Target, an endosialidase from Eubacteriales (possibly a single domain): MSVVKELIRTDQDGTISFGNYELTKKTKLTDYEFKGDLYKIKTYNEITRLEKNDNLLYESVPGTAVTELDVNDTKVSYKISGNGNVSVTMGMQDDTEYRVVIDGVVAGHIKTSMGGKLSFSVELTEGKEAAVEIDVVG

Starting binder, a nanobody: QVQLQESGGGLVQAGGSLRLSCVASGRTDSSWKRVWFRQAPGKERKFVAAILDDFTVYAESVKGRFTISRDNAKNTVHLQMNSLKPEDTAVYYCHSFLSGSDDDYWGKGTQVTVSS

Computed backbone of the complex, before any changes:
């Protein structure tokens, strides 16, 4: 429900939270270090984008806030909040099939191409979070 | 450098249709997300529709009435607007960006006015 006012933070459980879609002007923070990786965040009401080591990890149009981001080789999970329908693009592995689950409902099985991009939509109601889970298939 | 030019705006009666175009000059391809936003007088700019490759997303207020499409050979994205309502009155902006880059580009906008 809450935006990440400091733009990006890491929590004791090792998850990352980021994004502030309440901002009216593009706002960036670079060189955020966590576990040997460098993150860059760009966020406001029109877009939220998180990069890891200069590669896309998460991008939404319009802007969103994300909490509890947990990424490993086979699974990505997080909570997402924002207003209305959102186009999400994740940076994932090339030529890999993923299952996308939103609030416990399978949104699809999607195979990546073109640099590992995985795209889907989320319908968001103001004041509520949606849970996103992305698993490697097979 | 990428430059965007919108066209196709105008005055139309409620229930009518318009087709907007946004031509990009410079290097773009299907890996660039192409987005339409609109801004009504006195309001913040709002998301309308996005396309990446063939994947599309629409704002709820336009879903079923508007269709975004792209013609990669012409570096053009279109917004077909049907069943127009007075609340669709706005300046429509084309936006493009390449994932993994700070580079994002905006057109100058095209006015759409829907009379009742």
């Amino acid at each position: 429900m809450s935006v990440v006012k400091e733009l990006i933070r890491t929590d004791q459980d090792g998850t990352i939270s980021f994004g502030n879609y309440e901002l009216t002007k593009k706002t960036k923070l670079t060189d955020y270090e966590f576990k040997g990786d460098l993150y860059k965040i760009k966020t406001y009401n029109e877009i939220t984008r998180l990069e890891k080591n200069d590669n896309l990890l998460y991008e939404s149009v319009p802007g969103t806030a994300v909490t509890e981001l947990d990424v490993n080789d086979t699974k990505v999970s997080y909570k997402i909040s924002g207003n209305g329908n959102v186009s999400v693009t994740m940076g994932m592995q090339d030529d890999t099939e993923y299952r996308v689950v939103i609030d416990g409902v399978v949104a699809g099985h999607i195979k990546t191409s073109m640099g590992g991009k995985l795209s889907f939509s989320v319908e968001l109601t103001e004041g509520k979070e949606a849970a996103v889970e992305i698993d490697v298939v097979g | 450098q990428v430059q965007l030019q919108e066209s196709g705006g105008g005055l139309v009666q409620a229930g009518g249709s318009l087709r907007l175009s946004c031509v990009a000059s410079g290097r773009t391809d299907s890996s660039w997300k192409r987005v339409w936003f609109r801004q009504a007088p006195g309001k913040e700019r709002k998301f309308v529709a996005a396309i990446l490759d063939d994947f599309t997303v629409y704002a709820e207020s336009v879903k079923g009435r508007f269709t975004i499409s792209r013609d990669n050979a012409k570096n053009t994205v279109h917004l077909q607007m049907n069943s127009l309502k007075p609340e669709d009155t706005a300046v429509y902006y084309c936006h493009s960006f390449l994932s993994g880059s700070d580079d994002d580009y905006w057109g100058k906008g095209t006015q759409v006015t829907v009379s009742s």

The site lay across several target strands and adjoining loops. It combined a basic cluster (Lys26, Lys28, Lys42, Arg49), acidic Glu46 and Glu59, and an uncharged stretch including Val61, Ser87 and Thr89. All structures were modelled, and every binding outcome was computed rather than measured.

Numbering is sequential along each chain, not by an antibody scheme. Substituted residues belong to the binder and their contact partners to the target. Each variant was compared with its parent, the best design up to that point.

## Round 1: D104A

D104A removed a CDR3 carboxylate that formed a salt bridge with target Lys26. It was expected to weaken the complex greatly and was dropped. No reliable pose emerged, suggesting that this charge pair helped anchor the loop.

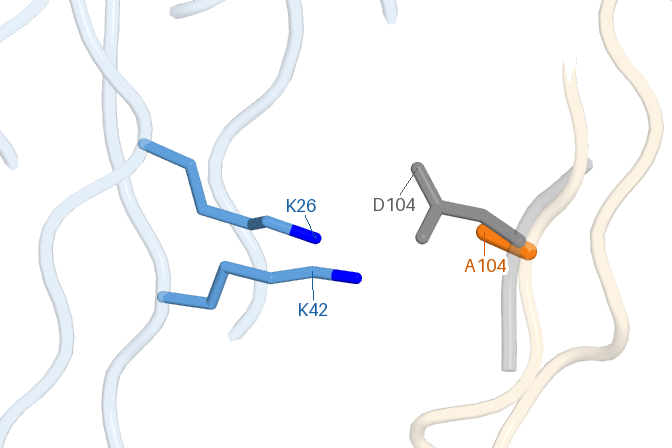
D104A overlaid on the parent's pose near target Lys26 and Lys42, with old side chains gray, new ones orange and target residues blue. Throughout, dashed lines are the polar contacts of just the one model drawn; a bond that most other predictions lack is treated as absent in the text.

## Round 2: K33R

K33R replaced a CDR1 lysine hydrogen-bonded to target Ser87 and Thr89. The variant behaved as an improved binder in the model and became the parent. Arginine kept both bonds, packed against Val61 and paired with Glu59, probably because its broad guanidinium could serve several partners. Binder Ser99 and Gly100 also gained backbone hydrogen bonds to target Lys117 and Glu59, respectively.

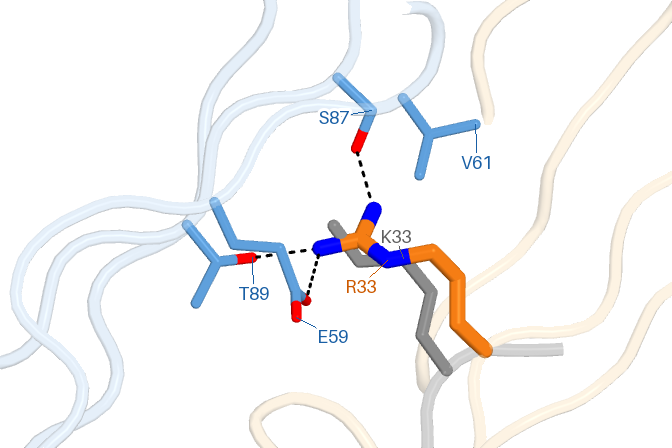
K33R with target Glu59, Val61, Ser87 and Thr89.

## Round 3: V35L

V35L enlarged a CDR1 residue resting against target Val61. Predicted affinity appeared far lower, and the parent was retained. The variant could not be placed with confidence, perhaps because this contact left no room for leucine.

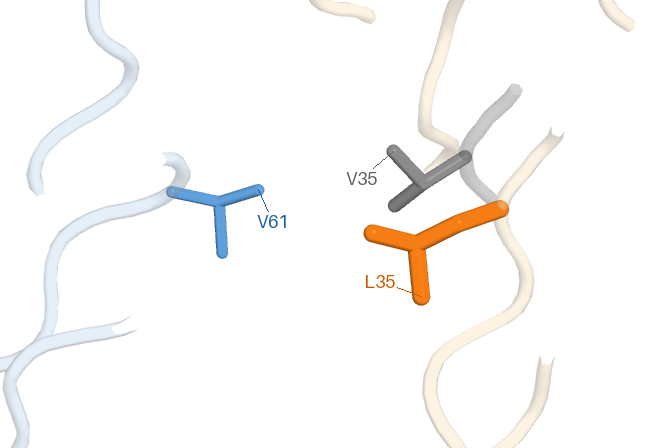
V35L with target Val61.

## Round 4: F97W and S99T

Both substitutions lay in CDR3. Phe97 packed against target Ile47, Glu59 and Val61, while Ser99 hydrogen-bonded to Glu59 and, through backbone, to Lys117. The pair was expected to weaken the complex severely and was discarded. Tryptophan kept only Ile47, and threonine lost both bonds. Added bulk may have displaced the loop, but neither substitution could be blamed alone.

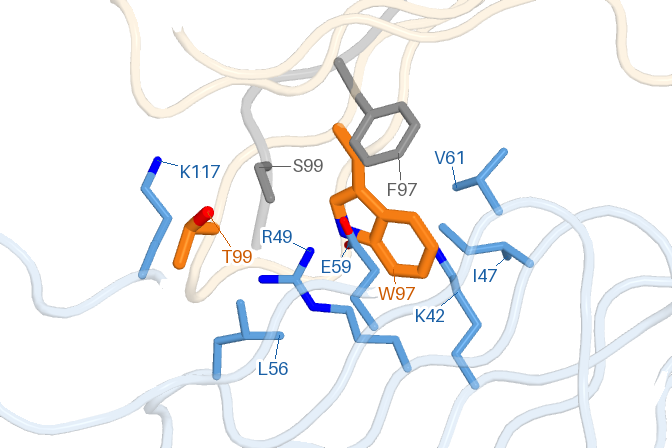
F97W and S99T with target Ile47, Glu59, Val61 and Lys117.

## Round 5: S99P

S99P removed the hydroxyl from the serine bonded to target Glu59 and Lys117. The variant behaved as a compromised binder in the model and was not kept. Proline only grazed those residues, and new contacts elsewhere apparently did not repay the lost bonds.

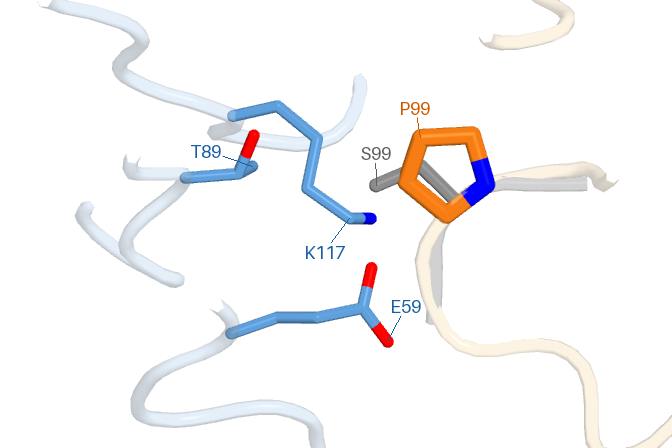
S99P with target Glu59, Thr89 and Lys117.

## Round 6: S99Y

S99Y exchanged the same hydrogen-bonding serine for a large aromatic residue. Computed affinity seemed lower, so the parent stood. Tyrosine packed against target Leu56, Thr89 and Lys117, but both binder residues 99 and 100 lost their bonds to Glu59. Those bonds were probably worth more than the packing.

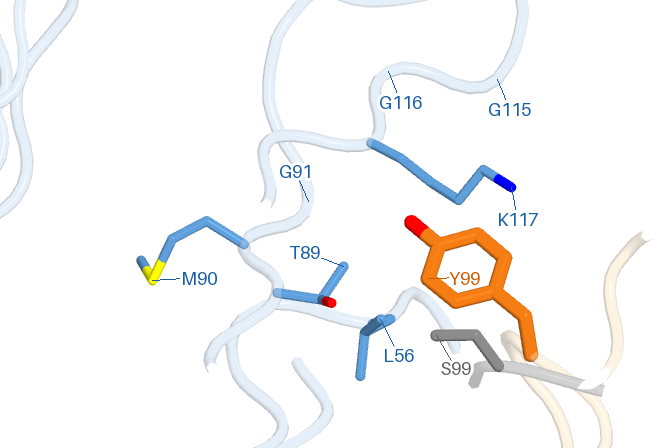
S99Y with target Leu56, Thr89 and Lys117.

## Round 7: R33Y

R33Y replaced the arginine that paired with target Glu59, contacted Val61 and hydrogen-bonded to Ser87 and Thr89. It was expected to strengthen the complex greatly and was carried forward. Tyrosine gave up the salt bridge but kept both hydrogen bonds and packed against Val61 and Ser87. A rigid ring with a polar tip plausibly suited this partly hydrophobic surface better than a flexible cation.

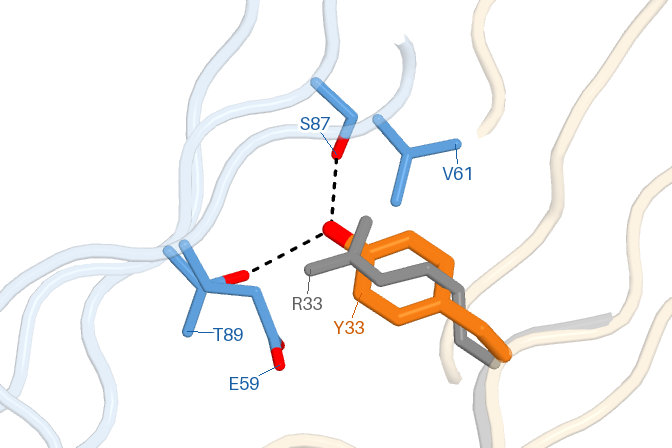
R33Y with target Glu59, Val61, Ser87 and Thr89.

## Round 8: S99L and S101Q

In CDR3, Ser99 still bonded to target Glu59 and Lys117, whereas Ser101 only brushed Arg49. Modelled together, S99L and S101Q gave a severely compromised binder, which was dropped. No dependable pose resulted. Leucine could not supply serine's side-chain bond, although glutamine may also have contributed.

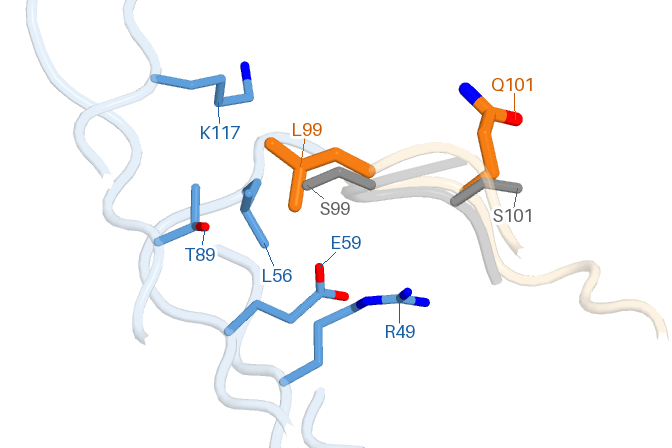
S99L and S101Q with target Arg49, Glu59 and Lys117.

## Round 9: Y33R and S99T

Y33R removed the ring lying against target Val61 and Ser87, and S99T added a methyl to the serine bonded to Glu59 and Lys117. Predicted affinity appeared much lower, and the parent was retained. Arginine recovered its Glu59 salt bridge, while threonine packed against Thr89 and Lys117 without serine's bonds. Reversing round 7 probably explained at least part of the loss.

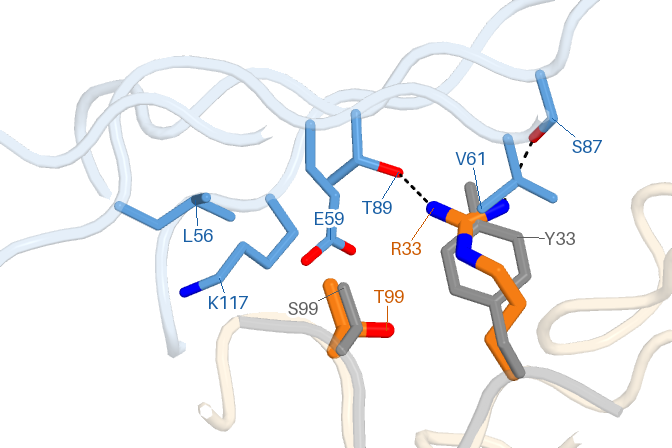
Y33R and S99T with target Glu59, Val61, Ser87, Thr89 and Lys117.

## Round 10: L52N and V57L

In CDR2, Leu52 lightly touched target Thr89 and Ser119, and Val57 packed along Asn85, Val86 and Ser87. L52N with V57L was expected to weaken the complex sharply and was discarded. The pose was uncertain. Leucine may have fitted poorly in valine's place, but the two effects were not separated.

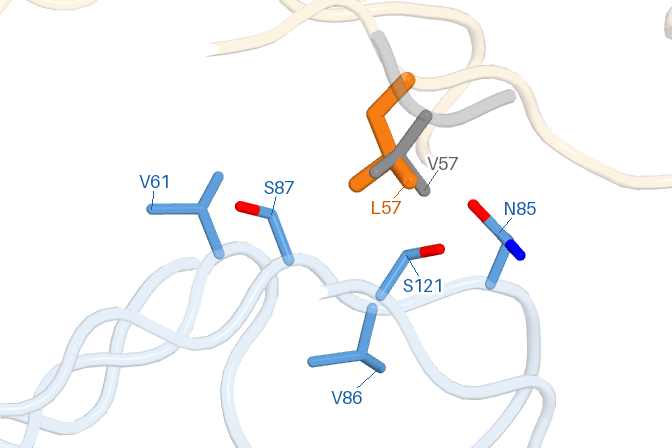
V57L with target Asn85, Val86, Ser87 and Ser121.

## Round 11: V57S

V57S made the residue against target Asn85, Val86 and Ser87 smaller and polar. The variant behaved as a far poorer binder in the calculation and was not kept. It lacked a reliable pose, possibly because serine offered too little nonpolar surface.

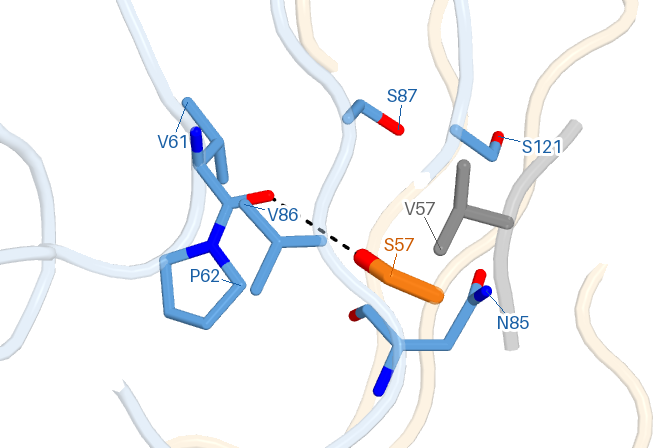
V57S with target Asn85, Val86, Ser87 and Ser121.

## Round 12: V57I

V57I added one carbon to that valine, preserving its branching. Computed affinity seemed far lower, and the parent remained. Again no convincing pose was found. With round 11, this suggested a close steric fit that hydrophobicity alone could not satisfy.

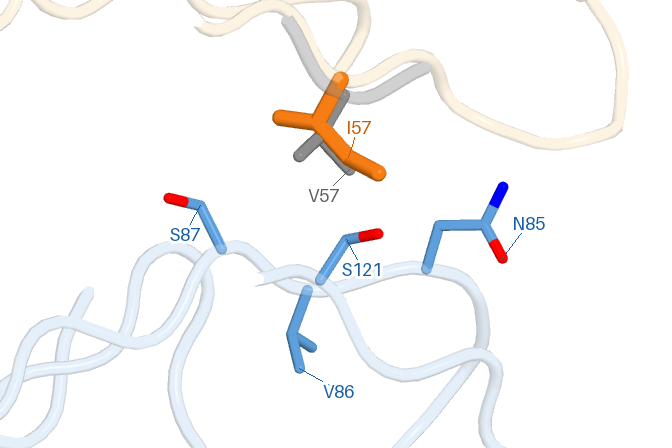
V57I with target Asn85, Val86, Ser87 and Ser121.

## Round 13: L52I and S99G

L52I reshaped a marginal contact with target Thr89 and Ser119, and S99G deleted the side chain bonded to Glu59. The pair was expected to weaken the complex greatly and was dropped. Isoleucine grazed Ser87, glycine made a backbone bond to Lys42, and binder Tyr33 exchanged Ser87 and Thr89 for Glu59. The binder apparently shifted, although which substitution moved it was unclear.

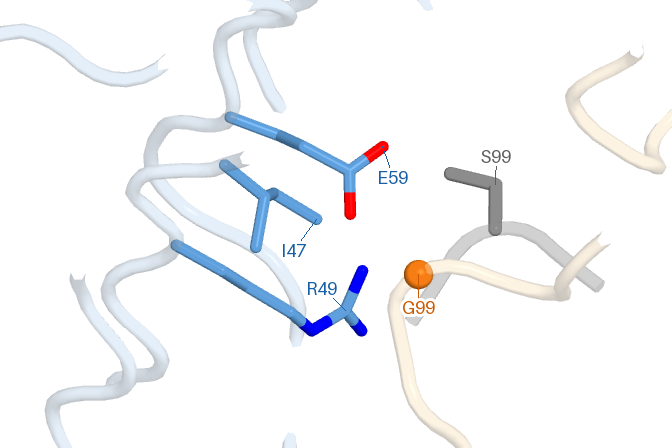
S99G near target Ile47, Arg49 and Glu59, with the parent overlaid on the variant's pose.

## Round 14: S99K and D102W

S99K replaced the serine bonded to target Glu59 and Lys117, and D102W removed a CDR3 carboxylate paired with Lys28, Lys42 and Arg49. The variant behaved as a heavily compromised binder in the model and was discarded. It had no trustworthy pose. Losing the salt bridges and adding a cation near Lys117 were both plausible causes.

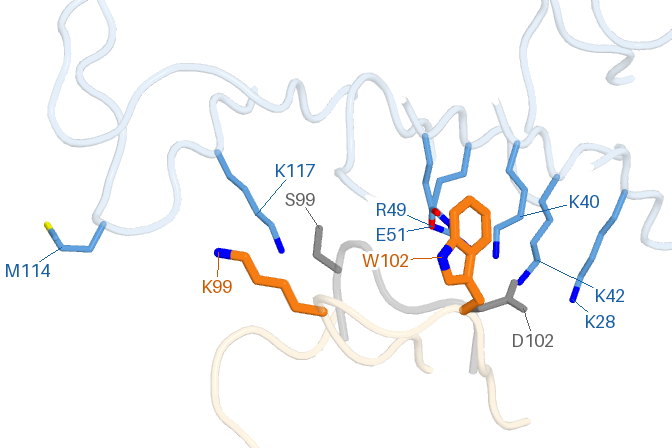
S99K and D102W overlaid on the parent's pose near target Lys28, Lys42, Arg49 and Lys117.

## Round 15: S99E

S99E introduced an acid where serine bonded to target Glu59 and Lys117. Predicted affinity appeared much lower, so the parent stood. No pose was well supported. Repulsion from Glu59 may have outweighed any attraction to Lys117.

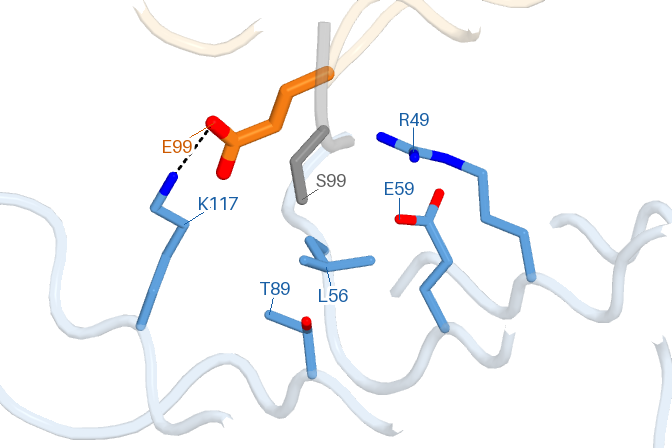
S99E with target Arg49, Glu59 and Lys117.

## Round 16: T28I and F55L

Thr28 in CDR1 had no persistent target contact, while Phe55 in CDR2 packed against Ser87, Phe120 and Ser121. T28I with F55L was expected to strengthen the complex, and the variant became the parent. Ile28 likewise made no lasting contact, and Leu55 settled against Ser119 and Phe120. The contacts did not clearly explain the gain, and neither substitution was tested alone.

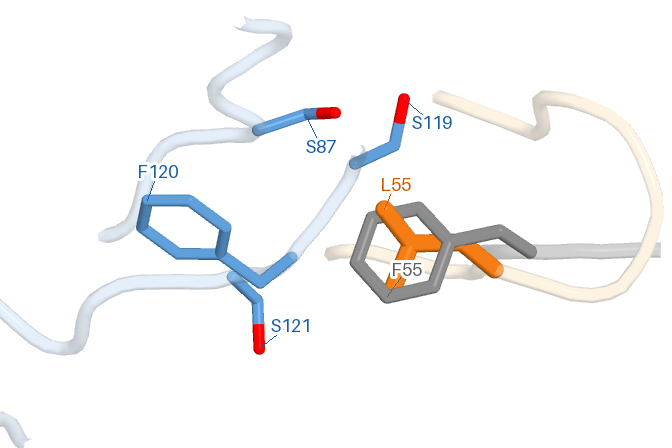
F55L with target Ser87, Ser119, Phe120 and Ser121.

## Round 17: Y33K and L55F

Y33K replaced the tyrosine engaging target Val61, Ser87 and Thr89, and L55F replaced the leucine against Ser119 and Phe120. The modelled variant behaved as a much poorer binder and was dropped. Lysine paired with Glu59 and kept Thr89 but lost Val61 and Ser87, while phenylalanine added Ser121. Rounds 2 and 7 pointed to tyrosine's removal as a likely contributor.

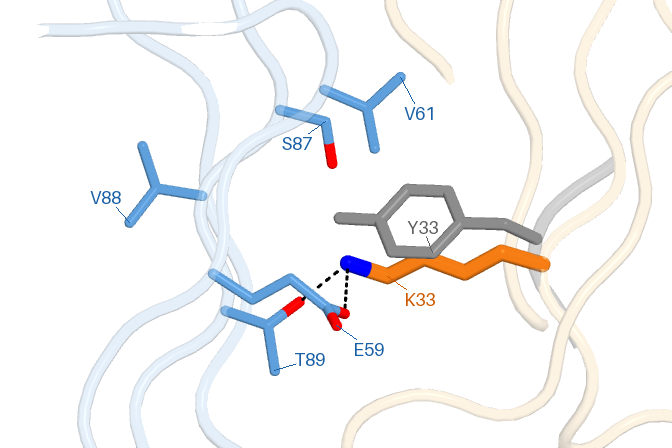
Y33K with target Glu59, Val61, Ser87 and Thr89.

## Final design and target preferences

The best design, from round 16, carried T28I, K33Y and F55L and was predicted to bind far better than the starting nanobody.

Final sequence: QVQLQESGGGLVQAGGSLRLSCVASGRIDSSWYRVWFRQAPGKERKFVAAILDDLTVYAESVKGRFTISRDNAKNTVHLQMNSLKPEDTAVYYCHSFLSGSDDDYWGKGTQVTVSS

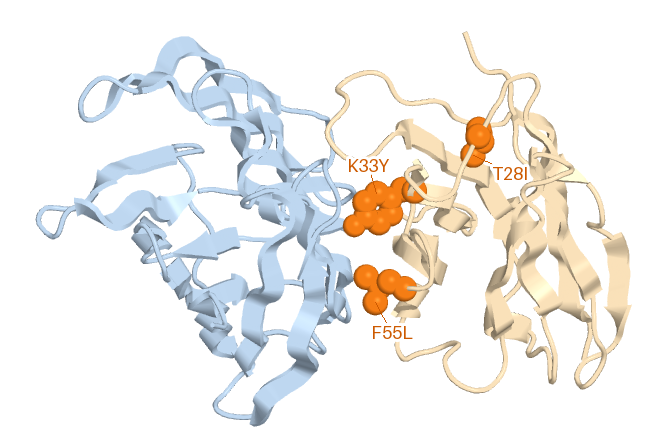
The final complex, with the target pale blue, the binder pale orange and side chains differing from the start as orange spheres.

The predictions favored tyrosine at binder position 33, combining packing on target Val61 with hydrogen bonds to Ser87 and Thr89. Valine was preferred at 35 and 57, apparently for its exact size. Leu55 was favored alongside Ile28, although their separate contributions remained unknown.

In CDR3, the models favored serine at 99, bonded to target Glu59 and Lys117, and aspartate at 104, facing Lys26. Asp102 in the basic cluster and Phe97 against Ile47 and Val61 also appeared useful, but were changed only in pairs. Framework contacts, including binder Arg45 with target Glu46 and binder Phe47 with target Val61 and Pro62, went untested. The predictions argued against enlarging the fitted valines, removing the CDR3 acids, replacing Ser99, or trading Tyr33 for a salt bridge.